User: The target is an AAA+ ATPase domain-containing protein from Lachnoanaerobaculum.

Target sequence: MKSTDIIDCKSDCETYIQFNLIKIKKNSKSIEIKNMKKLSEFIQKEKNGRITICGENGSGKSTILAVLKEKLGDDAYLFSQYLNLYFDGSDSDSKSSGEEVVIKLENILNKVYVKYLLLDEWDANLDKHNISILSSKIDDVAKHKLIIEVRHRNNK

Starting minibinder: EILFKSKSKNGYGYQVIKSKKNKKSGKPILSITIDKDYRIKYGGSKNIKSLIKEIKEKYKNIKTKEDRDKAISDILIIINRYELKQ

Backbone model:
């Protein structure tokens, strides 16, 4: 199944977001955001940085990204590891799902020119080494655009 | 199957494919290739004609690396829009 929270969402998905169960940080510093309106206003005023959204499954954290994508349109790109993205050349050696995510995300980070890059649980199936590498690349990109990521599991 | 820049056996190409399924016979909904001469080639399902028309209108004359990089970015953004609606 595709990213369930994103694809099954309708225009009223905001009502299912439980901000009291969600922690939001910008550049590793906690920020107080109580609802989708405040989050959207904050995001649209920022030019760059890394915003991290953490929360337990069922808190609606991935729904936040779907709502943002709808509001921001083509100014945003929504990445999910469940996108049907494949590399050129069917002759390539088979790669693990983690290797595919690394390659896809690296290319999106480098090739997609948007104001807002929305990363949905990019770390879910990656080992610690790949998470460290990609996180460093995300920090580099965050110097020039606004990254909003929903982490699979980070800190409760 | 969607393509990002990668080294292939015979040079460089980009192929953007949206597969409906992961079954062995899953047909691409969209196939877009940017060849070494920066020409965009289209294939896939008839059901995405509006997406192909939008890309054609925007990228009639790709002649430089910068044009190609912008086209790749815009194509990925357009597909992102279509994929989320479907």
């Amino acid at each position: 199944m595709k990213s369930t929270d994103i694809i099954d969402c309708k225009s009223d998905c905001e009502t299912y977001i439980q901000f009291n169960l969600i922690k939001i940080k910008k550049n590793s510093k906690s920020i107080e955001i109580k609802n989708m309106k405040k989050l959207s206003e904050f995001i649209q005023k920022e030019k760059n940085g890394r915003i991290t959204i953490c929360g337990e499954n069922g808190s609606g954290k991935s729904t936040i990204l779907a709502v943002l994508k709808e509001k921001l349109g083509d100014d945003a790109y929504l990445f999910s590891q469940y996108l049907n993205l494949y590399f050129d050349g069917s002759d390539s050696d088979s790669k693990s799902s983690g290797e595919e995510v690394v390659i896809k995300l690296e290319n999106i980070l480098n090739k997609v020119y948007v104001k807002y890059l929305l990363l949905d649980e990019w770390d879910a199936n990656l080992d610690k080494h790949n998470i460290s590498i990609l996180s460093s690349k995300i920090d580099d990109v965050a110097k020039h655009k606004l990254i909003i990521e929903v982490r699979h599991r980070n800190n409760k | 199957e969607i393509l990002f820049k990668s080294k292939s056996k015979n040079g460089y190409g980009y192929q953007v494919i949206k597969s409906k399924k992961n079954k062995k016979s899953g047909k691409p909904i969209l196939s877009i290739t940017i060849d070494k001469d920066y020409r965009i080639k289209y294939g896939g399902s008839k059901n995405i004609k509006s997406l192909i028309k939008e890309i054609k209108e925007k990228y009639k004359n790709i002649k430089t690396k910068e044009d190609r990089d912008k086209a790749i970015s815009d194509i990925l953004i357009i597909i992102n829009r279509y994929e989320l609606k479907q």

Expert: Every structure and outcome here is a computed prediction, with nothing measured at the bench.

User: Take the binder replacements lysine 70 to glutamate and glutamate 83 to lysine, both in helix 2. Lys70 grazes target Tyr113, and Glu83 rests against target Leu83.

Expert: This mutant is predicted to bind far worse, with no reliable placement on the target. Either charge reversal could be responsible.

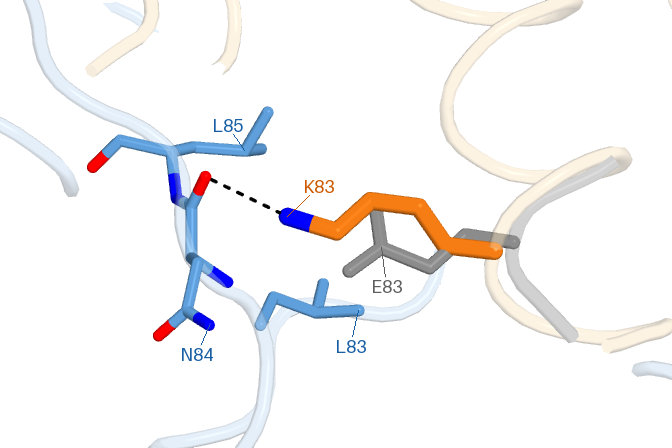
Glutamate 83 to lysine near target Leu83, Asn84 and Leu85, with the old side chain gray, the new one orange and target residues blue. The close-ups each come from a single predicted structure, whose polar contacts are dashed; the text counts only contacts that most of the models share.

User: What about serine 19 to glutamate and serine 25 to threonine? Ser19, in strand 2, brushes target Asn84; Ser25, in a loop, has no lasting contact.

Expert: A predicted gain makes this the incumbent, the best design so far. Neither new residue holds the target, so the effect seems indirect. The binder shifts: its Lys5 and Lys7 form backbone hydrogen bonds with target Tyr86 and Asn84 respectively, while its Glu83 leaves target Leu83.

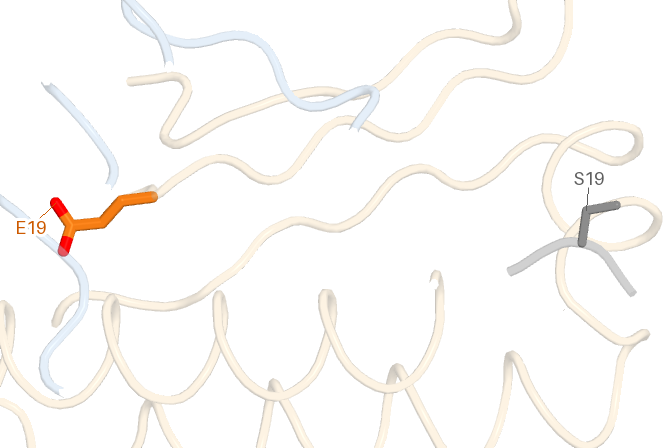
Serine 19 to glutamate, with the old binder superimposed on the new pose and no target residue nearby.

User: And phenylalanine 4 to tyrosine with aspartate 69 to glutamate? Phe4, in strand 1, touches target Leu85 and Phe87; Asp69, in helix 2, touches target Tyr113.

Expert: Predicted binding is essentially unchanged, so the incumbent stays. Tyr4 keeps only target Leu85, Glu69 hydrogen-bonds to target Tyr113, and binder Lys7 loses its backbone bond. These changes may offset each other.

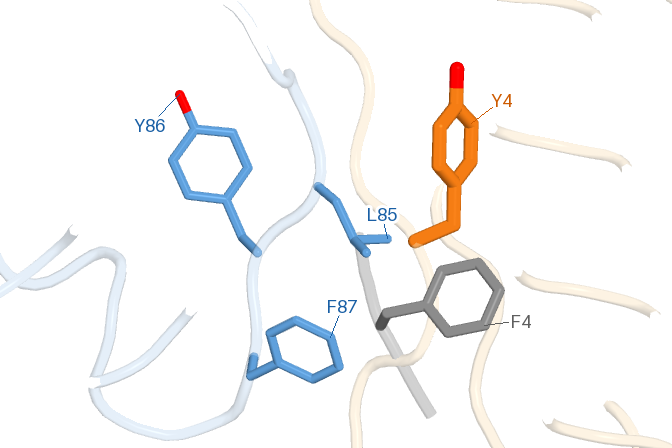
Phenylalanine 4 to tyrosine beside target Leu85, Tyr86 and Phe87.

User: In helix 2, consider serine 73 to lysine, leucine 76 to isoleucine and asparagine 80 to lysine. Ser73 and Asn80 hydrogen-bond to the target backbone at Tyr113 and Leu78 respectively. Leu76 sits against target Leu85, Phe87 and Val112.

Expert: The predicted loss is large, and no dependable pose emerges. Long lysines probably cannot reproduce those close hydrogen bonds, though the isoleucine may share the blame.

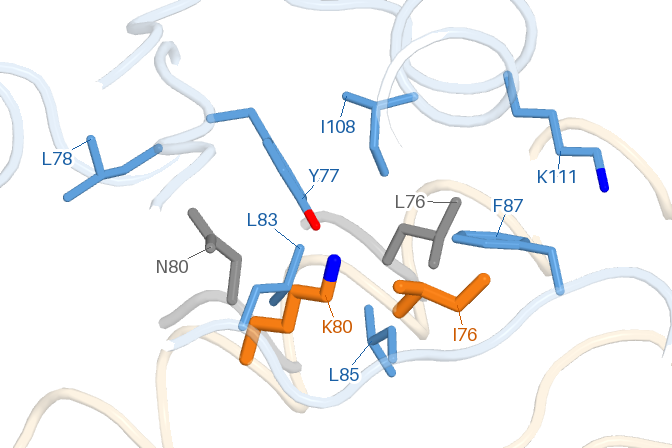
Leucine 76 to isoleucine and asparagine 80 to lysine, overlaid on the earlier pose near target Tyr77, Leu78, Leu85 and Phe87.

User: Suppose asparagine 80 to lysine comes with lysine 5 to leucine and lysine 7 to arginine. Lys5, in strand 1, and Lys7, just beyond, lean on target Tyr86; Asn80 meets target Tyr77 and Leu78.

Expert: This is a far poorer predicted binder, with an uncertain position. The backbone bonds at binder positions 5 and 7 need no particular side chain, so suspicion falls on the recurring loss of Asn80.

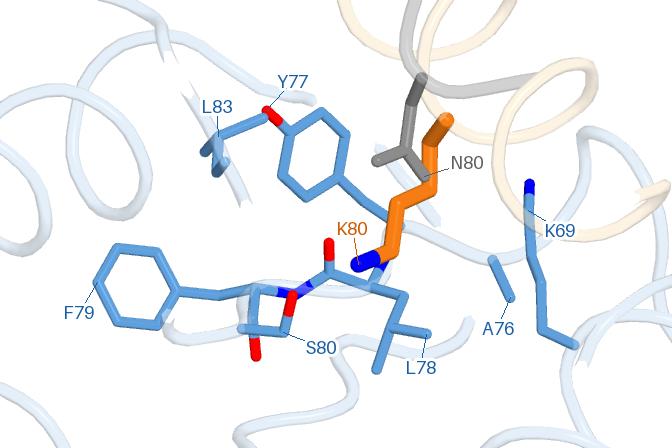
Asparagine 80 to lysine, overlaid on the earlier pose near target Tyr77 and Leu78.

User: How does aspartate 69 to glutamate fare alone, given that Asp69 touches target Tyr113?

Expert: It is predicted to be tolerated, without displacing the incumbent. The longer side chain hydrogen-bonds to target Tyr113, but that bond may be little better than one to water.

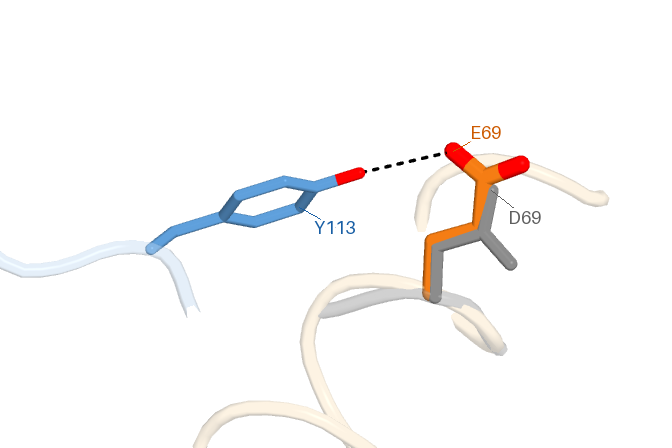
Aspartate 69 to glutamate beside target Tyr113.

User: Try leucine 84 to isoleucine, late in helix 2, where Leu84 contacts target Lys69 and Leu78.

Expert: The prediction hardly moves, and leucine stays. Isoleucine keeps both partners, suggesting that hydrophobic character matters more here than exact shape.

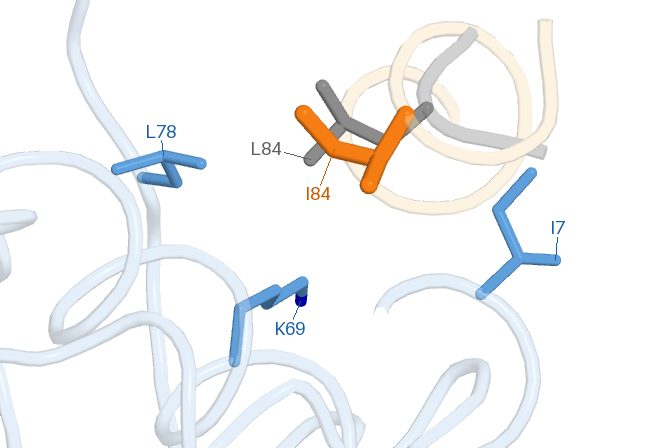
Leucine 84 to isoleucine near target Ile7, Lys69 and Leu78.

User: What of serine 73 to aspartate, isoleucine 77 to aspartate and lysine 85 to phenylalanine, all in helix 2? Ser73 bonds to target Tyr113, Ile77 covers target Asp74, Val112 and Val114, and Lys85 has no stable partner.

Expert: Together they are predicted to be severely damaging, leaving no trustworthy pose. Plausibly, Asp77 puts charge against the target's valines and repels its Asp74, while Asp73 lacks serine's hydrogen-bond donor.

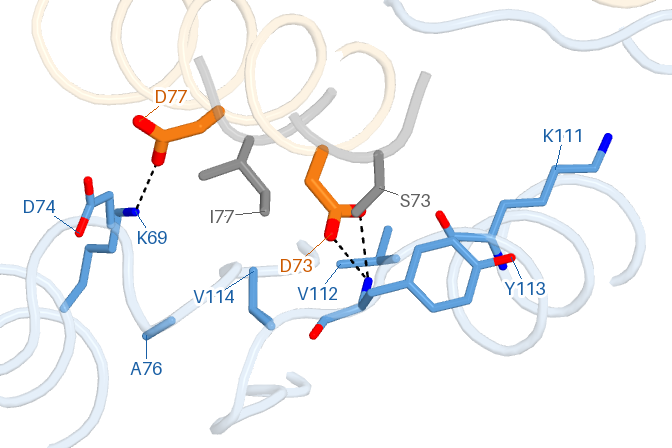
Isoleucine 77 to aspartate and serine 73 to aspartate near target Asp74, Val112, Tyr113 and Val114.

User: And leucine 84 to valine with glutamine 86 to tyrosine? Leu84 meets target Lys69 and Leu78; the terminal Gln86 skims target Thr4 and Asp5.

Expert: There is no clear predicted change, and neither is kept. The smaller valine still reaches both partners, and Tyr86 on the binder finds none. Binder Lys9 gains a backbone hydrogen bond to target Asn84, apparently to little effect.

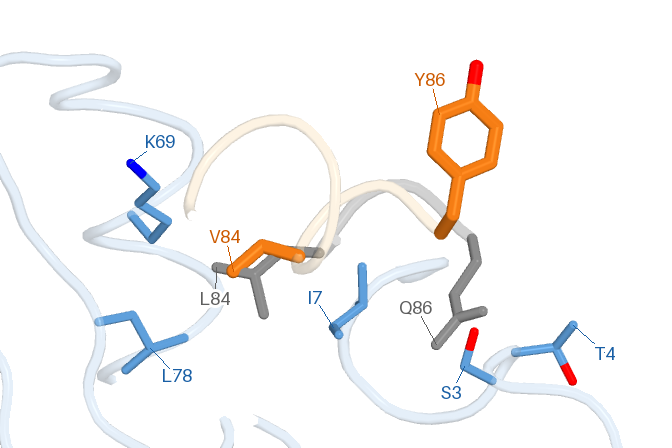
Leucine 84 to valine and glutamine 86 to tyrosine near target Thr4, Lys69 and Leu78.

User: Now combine serine 73 to aspartate, arginine 81 to valine and glutamine 86 to tyrosine. Ser73 bonds to target Tyr113, Arg81 in helix 2 forms a salt bridge with target Asp74, and Gln86 skims the target's N-terminal region.

Expert: The mutant is predicted to bind much worse and cannot be placed with confidence. The tyrosine was tolerated in the previous mutant, so losing the serine's bond, the salt bridge or both is the likelier cause.

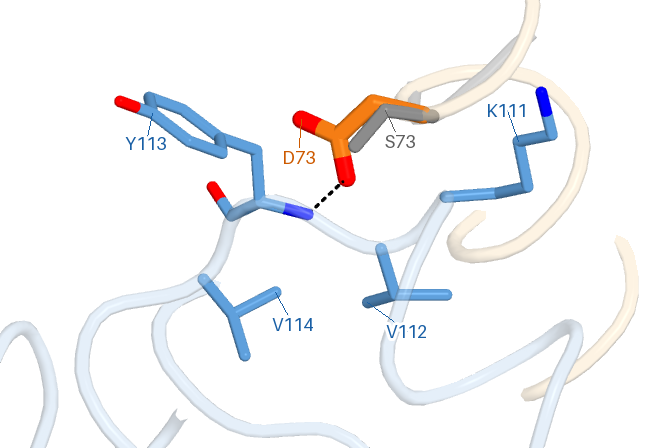
Serine 73 to aspartate near target Val112, Tyr113 and Val114.

User: What happens with leucine 3 to phenylalanine, isoleucine 77 to leucine and arginine 81 to proline? Leu3, in strand 1, grazes target Phe87; Ile77 covers target Asp74, Val112 and Val114; Arg81 pairs with that aspartate.

Expert: They bring a predicted loss and are dropped. Phe3 has no steady partner, Leu77 retains only target Val114, and Pro81 trades the salt bridge for target Leu83 and Leu85. The binder moves, losing strand 1 contacts while its Tyr38 and Ile40 engage. Proline may also distort the helix.

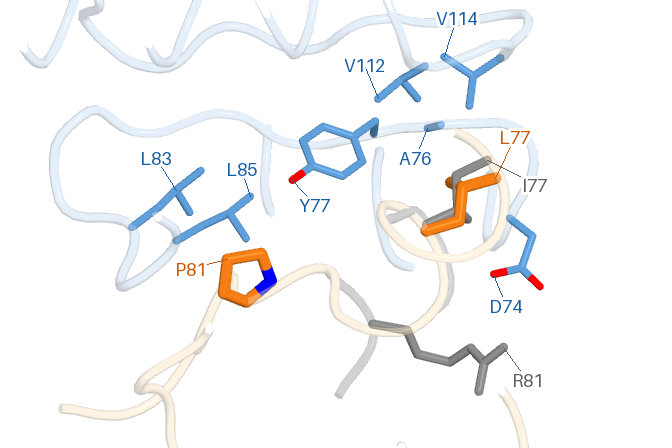
Isoleucine 77 to leucine and arginine 81 to proline near target Asp74, Leu83, Leu85 and Val114.

User: Consider lysine 5 to isoleucine, leucine 76 to phenylalanine and asparagine 80 to valine. Lys5 pairs with target Tyr86, Leu76 touches target Leu85, Phe87 and Val112, and Asn80 bonds to target Leu78.

Expert: Predicted binding falls steeply, and the pose is unresolved. Valine cannot make asparagine's side-chain hydrogen bond, which again implicates position 80 without isolating it.

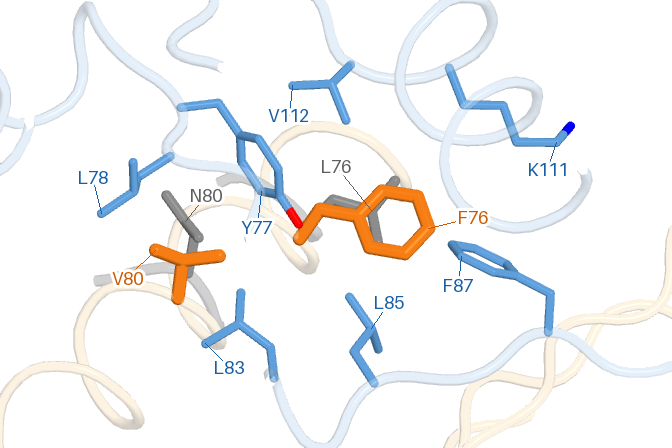
Leucine 76 to phenylalanine and asparagine 80 to valine near target Tyr77, Leu78, Leu85 and Phe87.

User: How about tyrosine 42 to glutamate and lysine 70 to tyrosine? Tyr42, in strand 4, brushes target Asn84, and Lys70 brushes target Tyr113.

Expert: The pair is predicted to be neutral, and the incumbent stands. Glu42 makes no lasting contact, while Tyr70 settles against target Tyr113. Both positions seem peripheral in this pose.

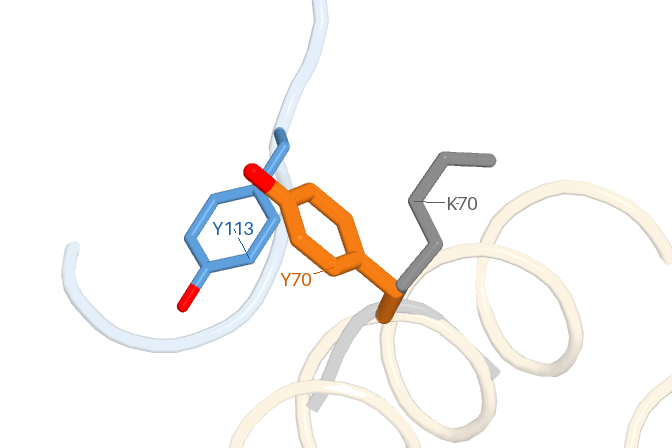
Lysine 70 to tyrosine beside target Tyr113.

User: And glutamine 86 to asparagine, where Gln86 lightly touches target Thr4 and Asp5?

Expert: It makes no appreciable predicted difference and is not adopted. The shorter amide loses those touches, which presumably contribute little.

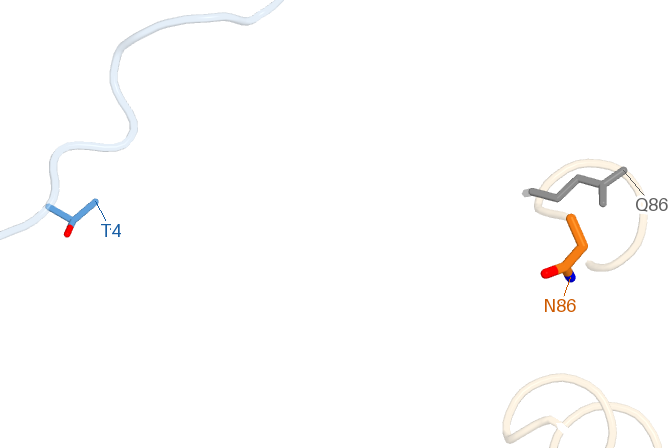
Glutamine 86 to asparagine near target Thr4.

User: Take glycine 43 to threonine, in the loop after strand 4. Gly43 has no steady target contact.

Expert: This is a better predicted binder and becomes the incumbent. Thr43 hydrogen-bonds to the backbone and side chain of target Asn84 and rests on target Tyr86. The pose shifts: binder Lys41 takes over from Lys5 in backbone pairing with target Tyr86, Phe4 lets go, and Tyr38 meets target Phe87 and Lys111. Threonine's hydroxyl and preference for extended backbones probably help strand 4 dock here.

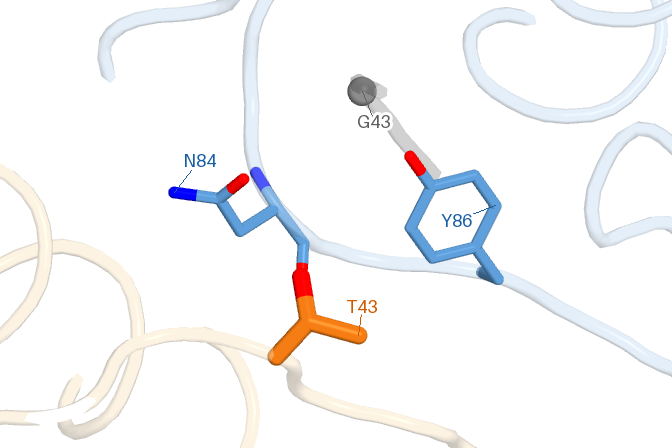
Glycine 43 to threonine beside target Asn84 and Tyr86, with the old binder superimposed on the new pose.

User: What about lysine 5 to aspartate, glutamine 15 to isoleucine and aspartate 69 to glutamate? Lys5 and strand 2's Gln15 have no stable target partners in this pose; Asp69 touches target Tyr113.

Expert: The combination is predicted to be advantageous and is the new incumbent. Asp5 and Ile15 stay off the interface, and Glu69 only grazes target Lys111 and Tyr113, so contacts do not explain the gain. Glu69 alone was neutral in the earlier pose; the others might stabilize the binder's fold.

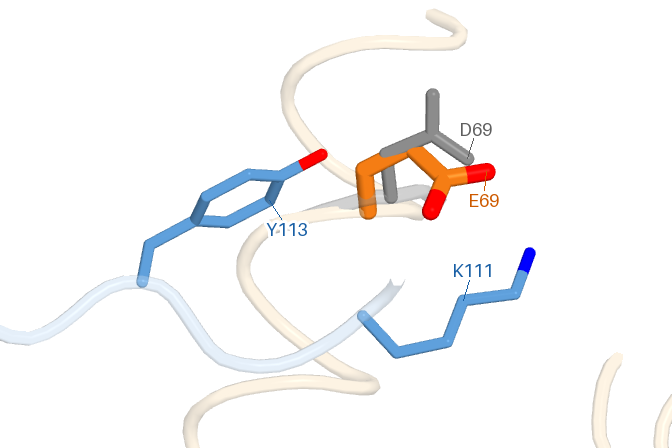
Aspartate 69 to glutamate near target Lys111 and Tyr113.

User: Try leucine 76 to phenylalanine by itself. Leu76 still lies against target Leu85, Phe87 and Val112.

Expert: Predicted binding holds level, so leucine remains. The ring keeps those partners and adds target Ile108 and Lys111. Binder Tyr42 gains target Leu85, but Ile72 loses target Lys111. This hydrophobic patch seems to accept extra bulk without rewarding it.

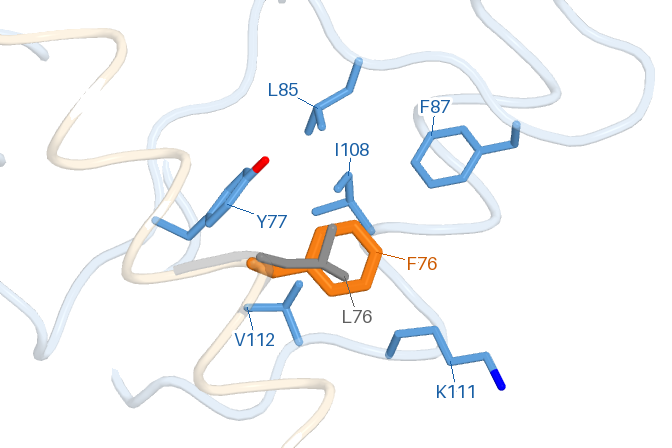
Leucine 76 to phenylalanine among target Leu85, Phe87, Ile108, Lys111 and Val112.

User: And glutamate 69 to threonine, where Glu69 grazes target Lys111 and Tyr113?

Expert: The replacement is predicted to be tolerated, with no gain, and is left out. Thr69 rests on target Tyr113, suggesting this position needs no charge.

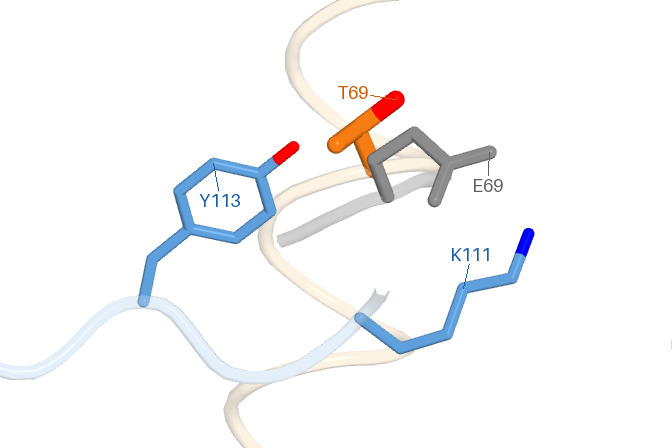
Glutamate 69 to threonine near target Lys111 and Tyr113.

User: Which design is best overall?

Expert: The incumbent carrying Asp5, Ile15, Glu19, Thr25, Thr43 and Glu69. It is predicted to bind far better than the start, with a confidently modelled interface.

Its sequence: EILFDSKSKNGYGYIVIKEKKNKKTGKPILSITIDKDYRIKYTGSKNIKSLIKEIKEKYKNIKTKEDREKAISDILIIINRYELKQ

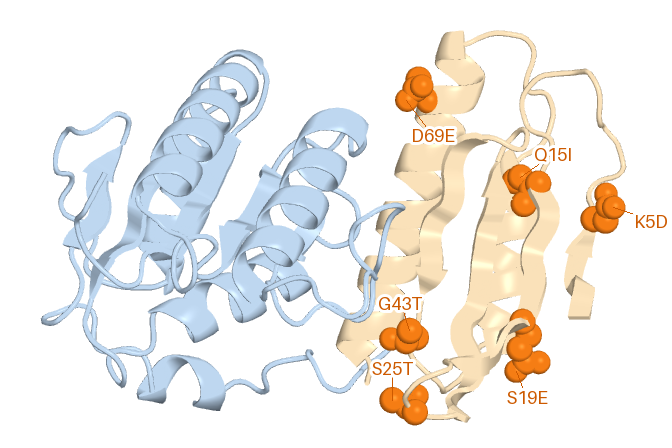
The final complex, with the target pale blue, the binder pale orange and side chains differing from the start as orange spheres.

User: What does this target want from a binder?

Expert: The predictions favor a strand paired with the target's Asn84 to Tyr86 stretch, through binder Lys41 and a small hydrogen-bonding Thr43, the only replacement that gives a predicted gain alone. Nearby, binder Arg39, Lys41 and Lys24 form salt bridges with target Asp88, Asp91 and Asp93 respectively.

They also favor hydrophobic binder residues: Tyr38, Ile40 and Leu76 around target Phe87, Ile77 against target Val112 and Val114, and an aliphatic residue at 84 against target Leu78. Binder Ser73 and Asn80 supply compact hydrogen bonds to the target backbone, and Arg81 answers target Asp74.

The predictions disfavor charge at binder positions 73 and 77, lysine or valine at 80, removing Arg81, and reversing the charges at 70 and 83 together, although all these warnings come from combined replacements. Extra bulk at 76 and adjustments at 84 or 86 offer no predicted benefit.